# Nanobody variants against a Paracoccus N-acetyltransferase

Target, an N-acetyltransferase from Paracoccus: MPDYHFRPVDRDDLPMLAEWLRDPLVAEWWPVPDHQLTLVTEDLDRAVMRQFIALHGEKPVGYAQCYPAHHWPAPHFHDLPPDTIAIDVFGAPEGRGHGGAWLRALGDLLLRETSLLVIDPSPDNRRAIRAYEKAGFTGDTVRLDSEGQSVRIMTRLR

Starting nanobody, numbered sequentially along the chain: QLQLVESGGGLVQAGGSMRLSCAASGTISKYRMGWHRQAPGKQRELVARILGDYIQYDDSVKGRFTISRDNTKNTVYLQMNSLKVEDTAVYYCAAAEMRSGGYPSGDVYWGQGTQVTVSS

The two are predicted to dock like this:
Amino acid sequence: MPDYHFRPVDRDDLPMLAEWLRDPLVAEWWPVPDHQLTLVTEDLDRAVMRQFIALHGEKPVGYAQCYPAHHWPAPHFHDLPPDTIAIDVFGAPEGRGHGGAWLRALGDLLLRETSLLVIDPSPDNRRAIRAYEKAGFTGDTVRLDSEGQSVRIMTRLR
Amino acid sequence: QLQLVESGGGLVQAGGSMRLSCAASGTISKYRMGWHRQAPGKQRELVARILGDYIQYDDSVKGRFTISRDNTKNTVYLQMNSLKVEDTAVYYCAAAEMRSGGYPSGDVYWGQGTQVTVSS
Repeated sequence: MPDYHFRPVDRDDLPMLAEWLRDPLVAEWWPVPDHQLTLVTEDLDRAVMRQFIALHGEKPVGYAQCYPAHHWPAPHFHDLPPDTIAIDVFGAPEGRGHGGAWLRALGDLLLRETSLLVIDPSPDNRRAIRAYEKAGFTGDTVRLDSEGQSVRIMTRLR
Repeated sequence: QLQLVESGGGLVQAGGSMRLSCAASGTISKYRMGWHRQAPGKQRELVARILGDYIQYDDSVKGRFTISRDNTKNTVYLQMNSLKVEDTAVYYCAAAEMRSGGYPSGDVYWGQGTQVTVSS
């Protein structure tokens, strides 16, 4: 029923993404908004990182990026299937409350390509964890990432 | 491929101070640099890390340890004050080239480690 769809990020989106990254609720988990924007911009030239704008109708409501979970070293993903796709997201202020719904829709699309999706929030990010559960992700295992930080491993199976 | 060499470790009495250095084989300005430690029988854990002006400390060292970097010398430092027996560990320097979302865009580079032993 909800009319969610996705399009690739392009350079014309960068002013909007800069605004979203400066939202304190986003910046808490995507810290240093100017550095994050620089990295998002650099990733536009990186084919392995696919970057999407989530839309509700014509209205932008979120940003998602996804990549093969094993492309970069990630000890916290070591036991996941080789075709696992990892996802990172943040929402627009205007899309607040919609994060679970559009992430579920994105997951439906990505699971056409792969058997497993993974998302790895901080265990302390309770808002994100609730949204990811609504999107069909499960799991409460906490592991250390490649820099020794705790992340919660949440997966969604085809 | 960045190489990292730690120095400055040794034996120190509780309450004392020590400064660790990490010399890198190349430019560090684009890397998130960090100090980590591994005590006997425990997993390696983050102590402190720095990217640009953004600094993060583990709660157990806040107010006692200070991370800093000198990009012109490709060196990262950890000043450790008010040392406790619990700070005894091998300390490792790390460097990560970052991508969006705060994750490394490749391998994390690690030094060989330097032993810090705090005696009571």

All structures and binding effects here were computed, and none was measured experimentally.

## The binder's arginines and CDR3

With the binder mutations Arg32 to Lys, Arg49 to Thr and Arg99 to Trp present, the predicted hold on the target loosened greatly. In the starting design, Arg32 and Arg49 formed salt bridges with target Glu147, while Arg99 paired with target Asp88, hydrogen-bonded to Tyr67 and lay against Tyr67 and Trp72. The variant could not be placed reliably, so no single mutation could be blamed. The starting design remained the incumbent.

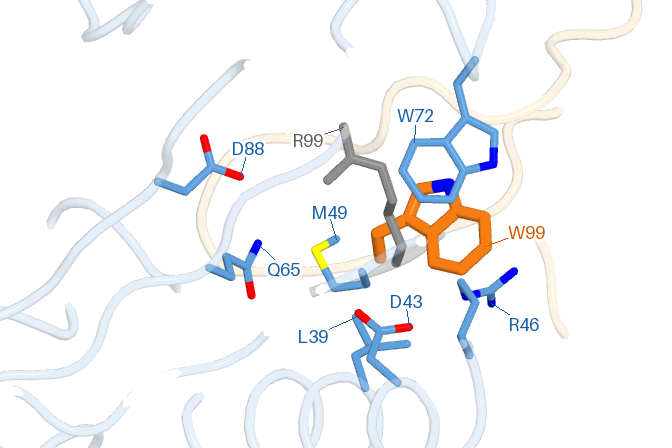
Arg99 to Trp, overlaid on the earlier pose, with the old side chain gray, the new one orange and target residues, including Trp72 and Asp88, blue. These views use one predicted model apiece and draw its polar contacts as dashes; a bond that most other predictions lack is treated as absent in the text.

For Arg99 to Phe with Tyr103 to Asn, the prediction was worse binding. Phe99 rested against target Met49, Tyr67 and Trp72 but lacked the arginine's salt bridge and hydrogen bond. Asn103 bonded to the backbone of target Asp120, which the tyrosine had only grazed, and met Val151. These gains apparently could not offset an uncharged ring at 99.

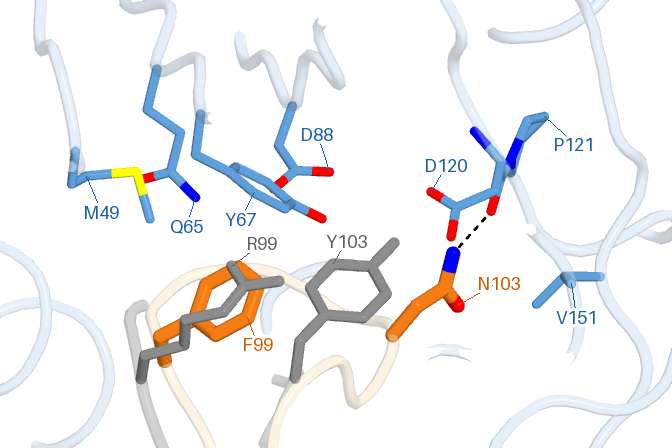
Arg99 to Phe and Tyr103 to Asn, with target Tyr67, Asp88 and Asp120.

When the binder took Arg49 to Lys, Gly52 to Leu and Gln56 to His, it was expected to bind less strongly. Lys49 hydrogen-bonded to target Gln149 but lost the bridge to Glu147. Leu52 only brushed target His35, and His56 gave up a faint contact with target Gln149. The missing charge pair was a plausible cost, though not an isolated one.

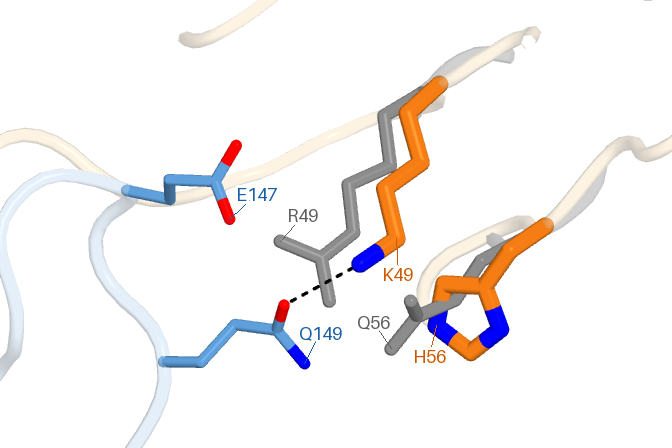
Arg49 to Lys and Gln56 to His, with target Glu147 and Gln149.

The next mutation was Ser100 to Pro, and its modelled effect was a looser hold. Proline kept the backbone bond to target Gln65 and the contacts with Leu39 and Val40, adding packing against Trp30 and Gln65. Losing the serine hydroxyl, which had bonded to target Asp43 and Gln65, may have cost more than the ring repaid.

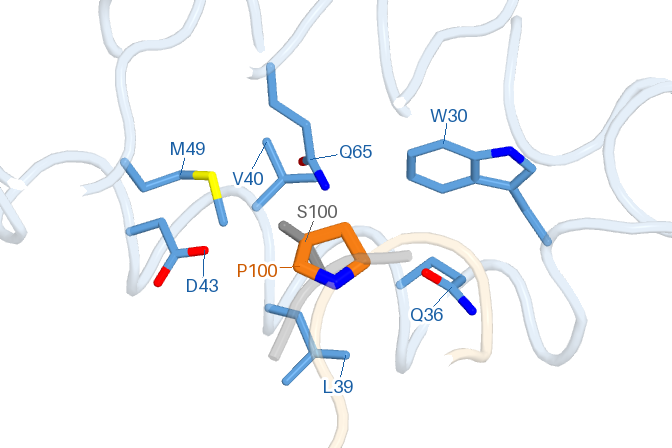
Ser100 to Pro among target Trp30, Leu39, Asp43 and Gln65.

## CDR2 beside target Glu147

With Arg49 to Lys as the only mutation, the computed grip loosened. This time lysine kept the salt bridge to target Glu147, but the packing against Gln149 disappeared. Positive charge alone therefore seemed insufficient: arginine's longer, flat-ended side chain could probably serve both partners at once.

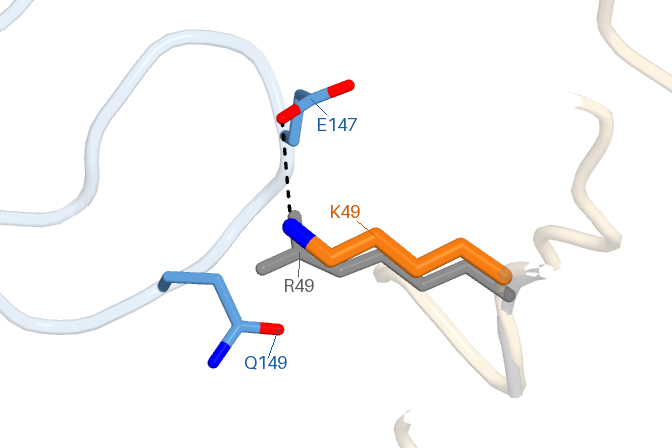
Arg49 to Lys beside target Glu147 and Gln149.

Arg49 to Leu drew a prediction of worse binding. Short and uncharged, leucine found no lasting partner in place of target Glu147 and Gln149. Binder Tyr54 also came away from target Pro31, and binder Val108 from target Ser146, suggesting that Arg49 helped seat the wider interface.

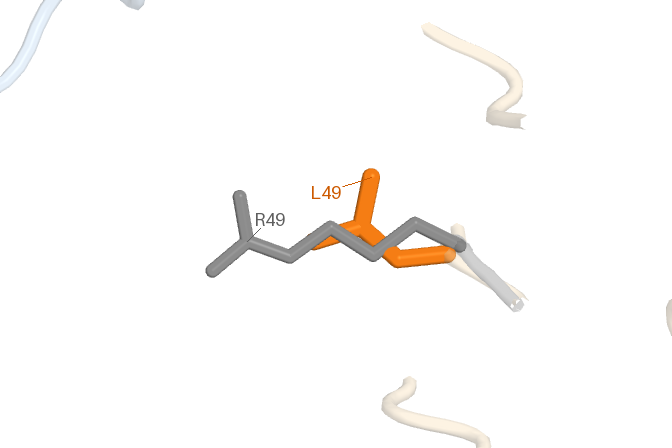
Arg49 to Leu, with the old binder overlaid on the new pose and no target residue near enough to draw.

## CDR3 position 99 and its neighbours

Given Arg99 to Glu, the binder was expected to bind far less strongly. No dependable pose emerged, but this lone mutation showed how much the position mattered. A carboxylate replacing the partner of target Asp88 would probably turn attraction into repulsion.

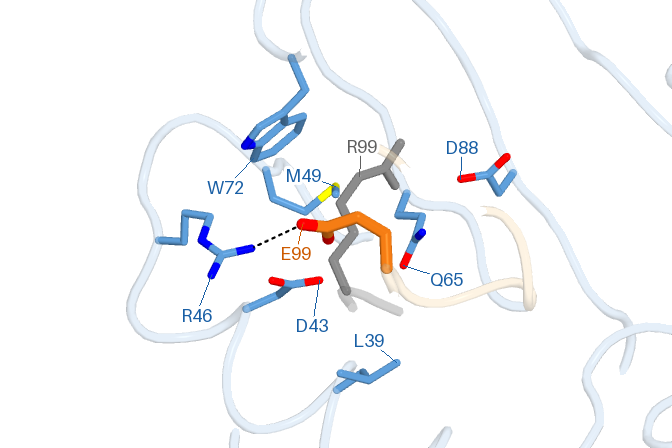
Arg99 to Glu, with target Asp43, Trp72 and Asp88.

The mutations Arg32 to Ala, Tyr54 to Asn and Arg99 to Phe came together, and the modelled hold was much looser. They removed the binder's charges facing target Glu147 and Asp88 from positions 32 and 99, along with the ring that covered target Pro31 and Val32. The new contacts were uncertain. Phe99 had appeared earlier with a smaller penalty, so the mutations at 32 or 54 may have added to the damage.

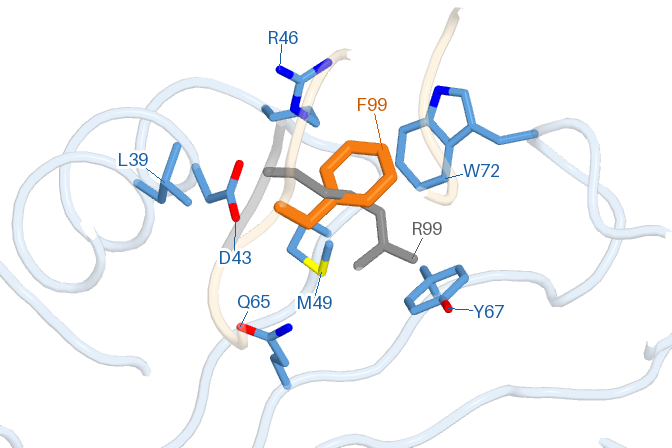
Arg99 to Phe, with target Met49, Tyr67 and Trp72.

With Met98 to Tyr, Ser105 to Tyr and Asp107 to Met in place, the predicted hold weakened. Where methionine had skimmed target Leu39, Tyr98 lay against His35, Gln36 and Leu39 and hydrogen-bonded to Gln36 and the Pro31 backbone. Binder Tyr105 still touched target Trp72 but lost the backbone bond to it, and Met107 lost a marginal contact with target Pro73. Given Tyr98's gains, the contacts did not readily explain the result.

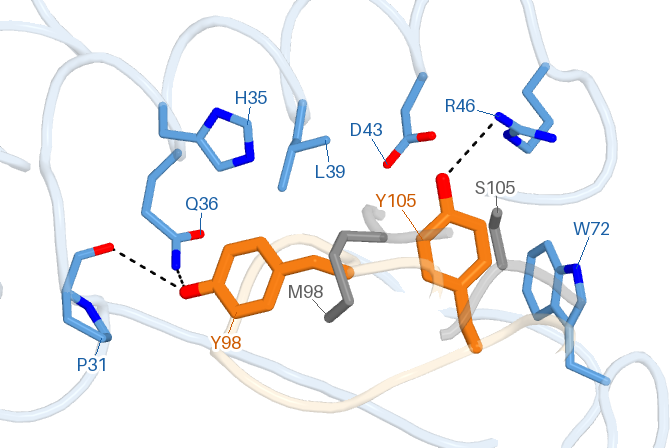
Ser105 to Tyr and Met98 to Tyr, with target His35, Gln36 and Trp72.

For Arg99 to Ser with Gly102 to Lys, the computed verdict was far worse. The complex had no trustworthy arrangement. Serine presumably could not replace arginine's reach and charge at target Asp88, and the effect of lysine, where glycine had grazed target Gln36, could not be separated.

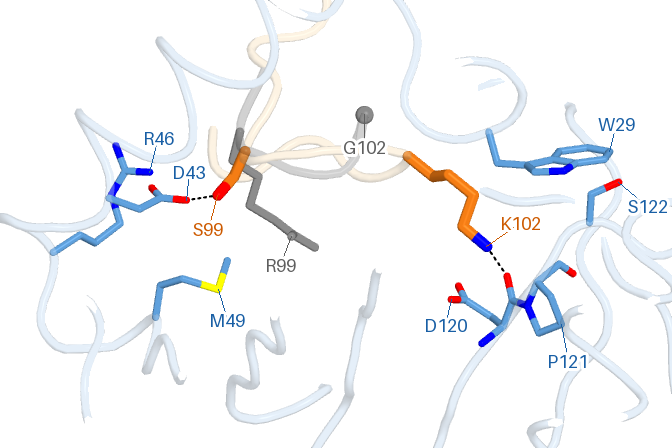
Arg99 to Ser and Gly102 to Lys, with target Trp29, Asp43 and Asp120.

Once Tyr54 to Ile and Arg99 to Trp were introduced, the binder was predicted to bind much less strongly. Its placement was again unreliable. Tryptophan could not form the salt bridge to target Asp88, and isoleucine may have covered target Pro31 and Val32 less well than tyrosine.

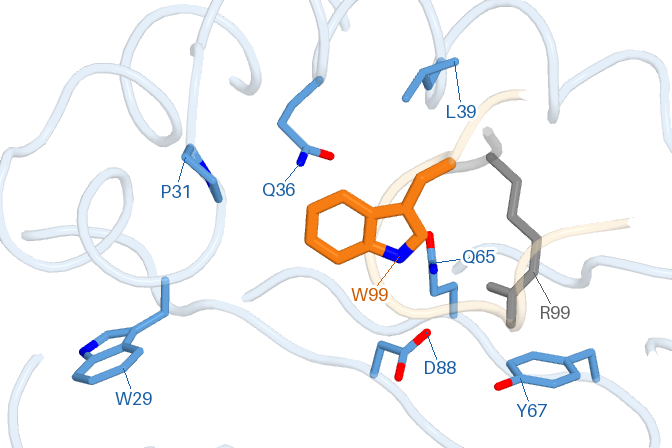
Arg99 to Trp, overlaid on the earlier pose, with target Gln65, Tyr67 and Asp88.

Arg99 to Tyr was paired with Tyr103 to Trp, and the expected hold was far looser. No credible pose showed what replaced Arg99's bonds or Tyr103's light touch on target Asp88 and Asp120. Every replacement at 99 had removed the positive charge, which this acidic patch seemed to need. The starting design was still the incumbent.

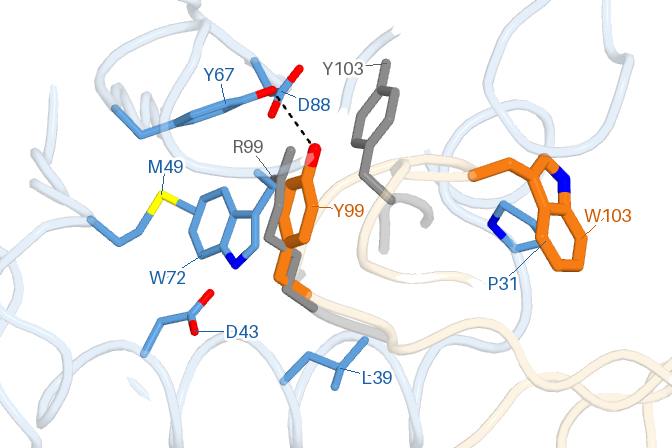
Arg99 to Tyr and Tyr103 to Trp, with target Tyr67, Trp72 and Asp88.

## The target surface from His35 to Asp43

With Ser100 to Pro and Ser105 to Arg both present, the predicted hold tightened. Pro100 repeated its earlier contacts. Arg105 gave up serine's backbone bond to target Trp72 but stayed against that ring and formed a salt bridge with target Asp43, despite lying against the like-charged Arg46. Binder Arg99 also gained a bridge to target Asp120.

Since Pro100 alone had scored worse, Arg105 made the difference in this pairing, perhaps by giving Asp43 a partner after the loss of Ser100. Whether proline itself helped remained untested. Both mutations passed into the new incumbent.

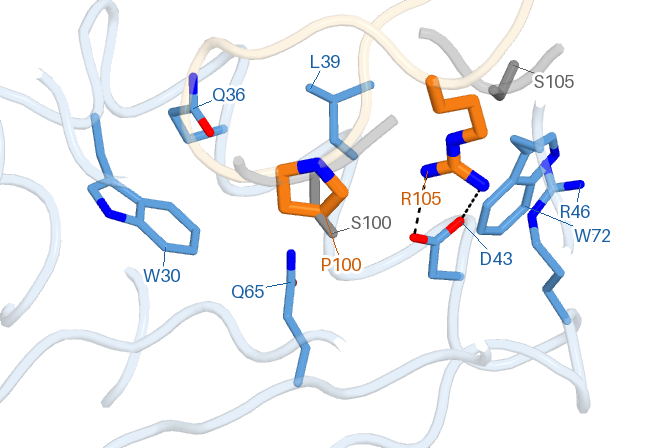
Ser100 to Pro and Ser105 to Arg, with target Trp30, Asp43, Arg46 and Trp72.

Gly52 to Val drew a prediction of far better binding. Glycine had made no stable contact, whereas valine nestled against target Val32 and His35, probably filling a gap with its branched, nonpolar side chain. Binder Leu46 also reached target Gln149, and binder Tyr103 met target Pro121. This variant became the incumbent.

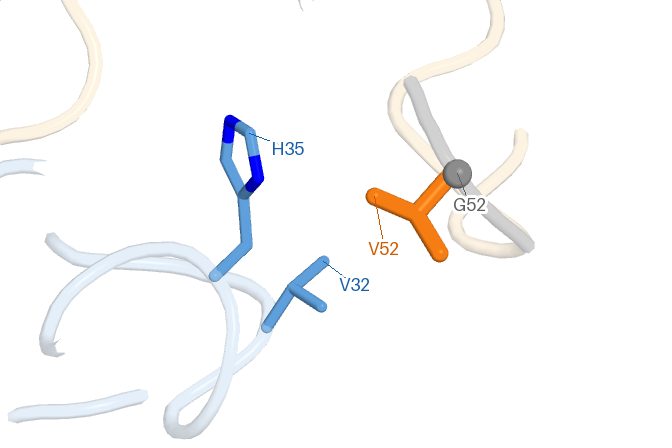
Gly52 to Val beside target Val32 and His35.

## The target loops at Glu147 and Asp120

When the incumbent received Arg32 to Ile and Val108 to Lys, it was expected to bind far less strongly. Arg32 had bridged to target Glu147, and Val108 had rested on target Ser146 and Glu147. The variant could not be positioned with confidence, but a new charge at 108 apparently did not make up for those losses. Neither mutation was kept.

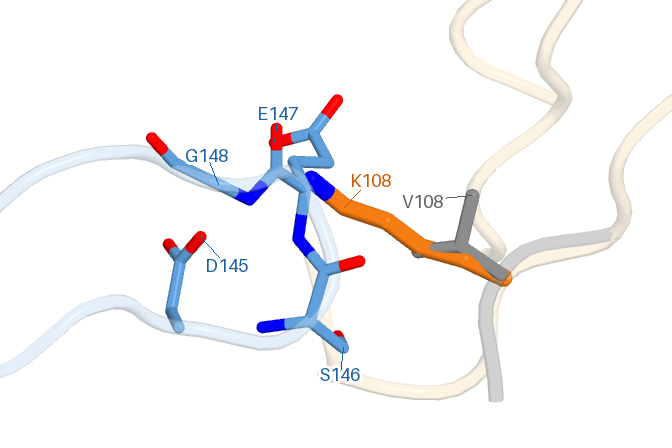
Val108 to Lys, overlaid on the earlier pose, with target Asp145, Ser146 and Glu147.

Val52 to Ile, Gly102 to Phe and Tyr103 to Lys came as a set, and the modelled hold was tighter. Ile52 kept target His35 but lost Val32, while Phe102 settled on target Pro31, which glycine had scarcely reached. Lys103 exchanged tyrosine's contacts with target Pro121, Val151 and the Ser122 backbone for a salt bridge, packing and a backbone hydrogen bond at Asp120. The added charge pair and ring contact were plausible contributors, but no variant isolated either. The whole set entered the incumbent.

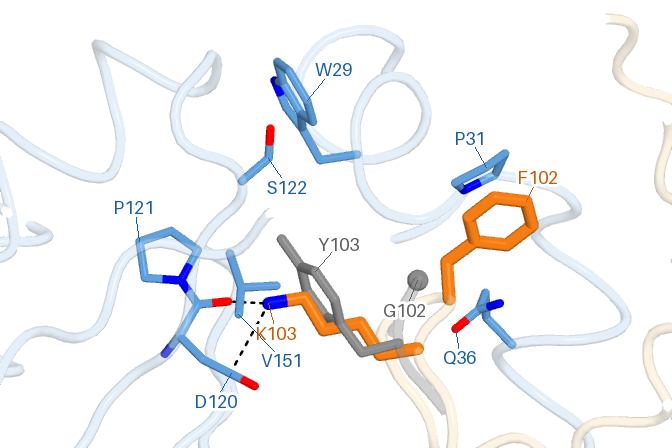
Tyr103 to Lys and Gly102 to Phe, with target Pro31, Asp120 and Pro121.

With Gly101 to Pro, Lys103 to Ile and Arg105 to Ala present, the computed hold loosened sharply. Pro101 kept the backbone bond to target Gln36 and added contact with Trp30 and Asp88. However, Ile103 and Ala105 lost the bridges to target Asp120 and Asp43 and made only glancing contacts. Binder Arg99 left target Tyr67 for Asp43 and Trp72, near the like-charged Arg46, and binder Ala96 left target Glu147. Removing positive charge from this acidic surface probably outweighed the new packing, and the incumbent stood.

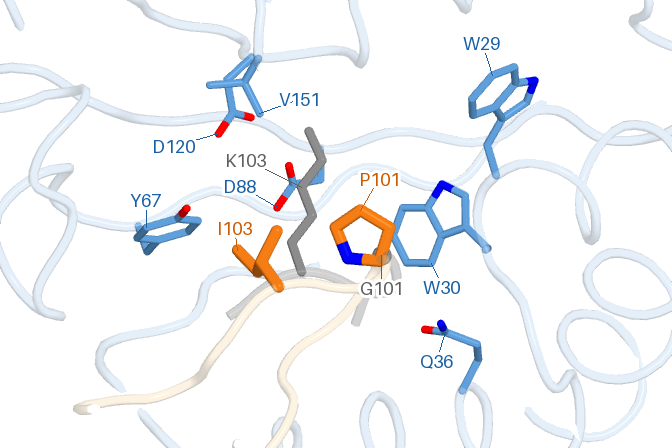
Gly101 to Pro and Lys103 to Ile, with target Trp30, Gln36, Asp88 and Asp120.

## The whole interface

The best design carried Gly52 to Ile, Ser100 to Pro, Gly102 to Phe, Tyr103 to Lys and Ser105 to Arg. It was predicted to bind far better than the start, with a confidently modelled interface.

Its sequence: QLQLVESGGGLVQAGGSMRLSCAASGTISKYRMGWHRQAPGKQRELVARILIDYIQYDDSVKGRFTISRDNTKNTVYLQMNSLKVEDTAVYYCAAAEMRPGFKPRGDVYWGQGTQVTVSS

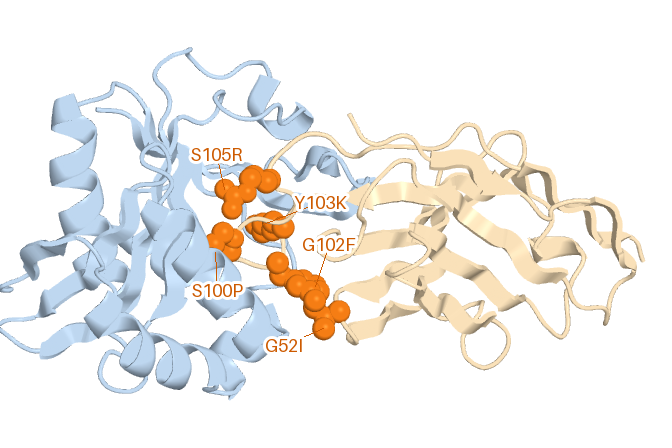
The final complex, with the target pale blue, the binder pale orange and side chains differing from the start as orange spheres.

Above all, the predictions favored long, positive binder side chains facing the target's carboxylates: Arg32 and Arg49 at Glu147, Arg99 at Asp88 and Asp120, Lys103 at Asp120, and Arg105 at Asp43. Single mutations supported the arginines at 49 and 99, while the evidence for 32, 103 and 105 came from combinations.

They also favored nonpolar cover along the target stretch from Trp30 to Val40. The clearest case was a branched side chain at binder position 52, against target His35. Binder Tyr54, Pro100 and Phe102 lined the same stretch, although Pro100 was favored only alongside Arg105.

The predictions argued against neutral or acidic residues at 99, against replacing Arg49 even with lysine, and against combinations that stripped charge from 32, or from 103 and 105. Extra packing generally did not compensate when a target carboxylate lost a partner.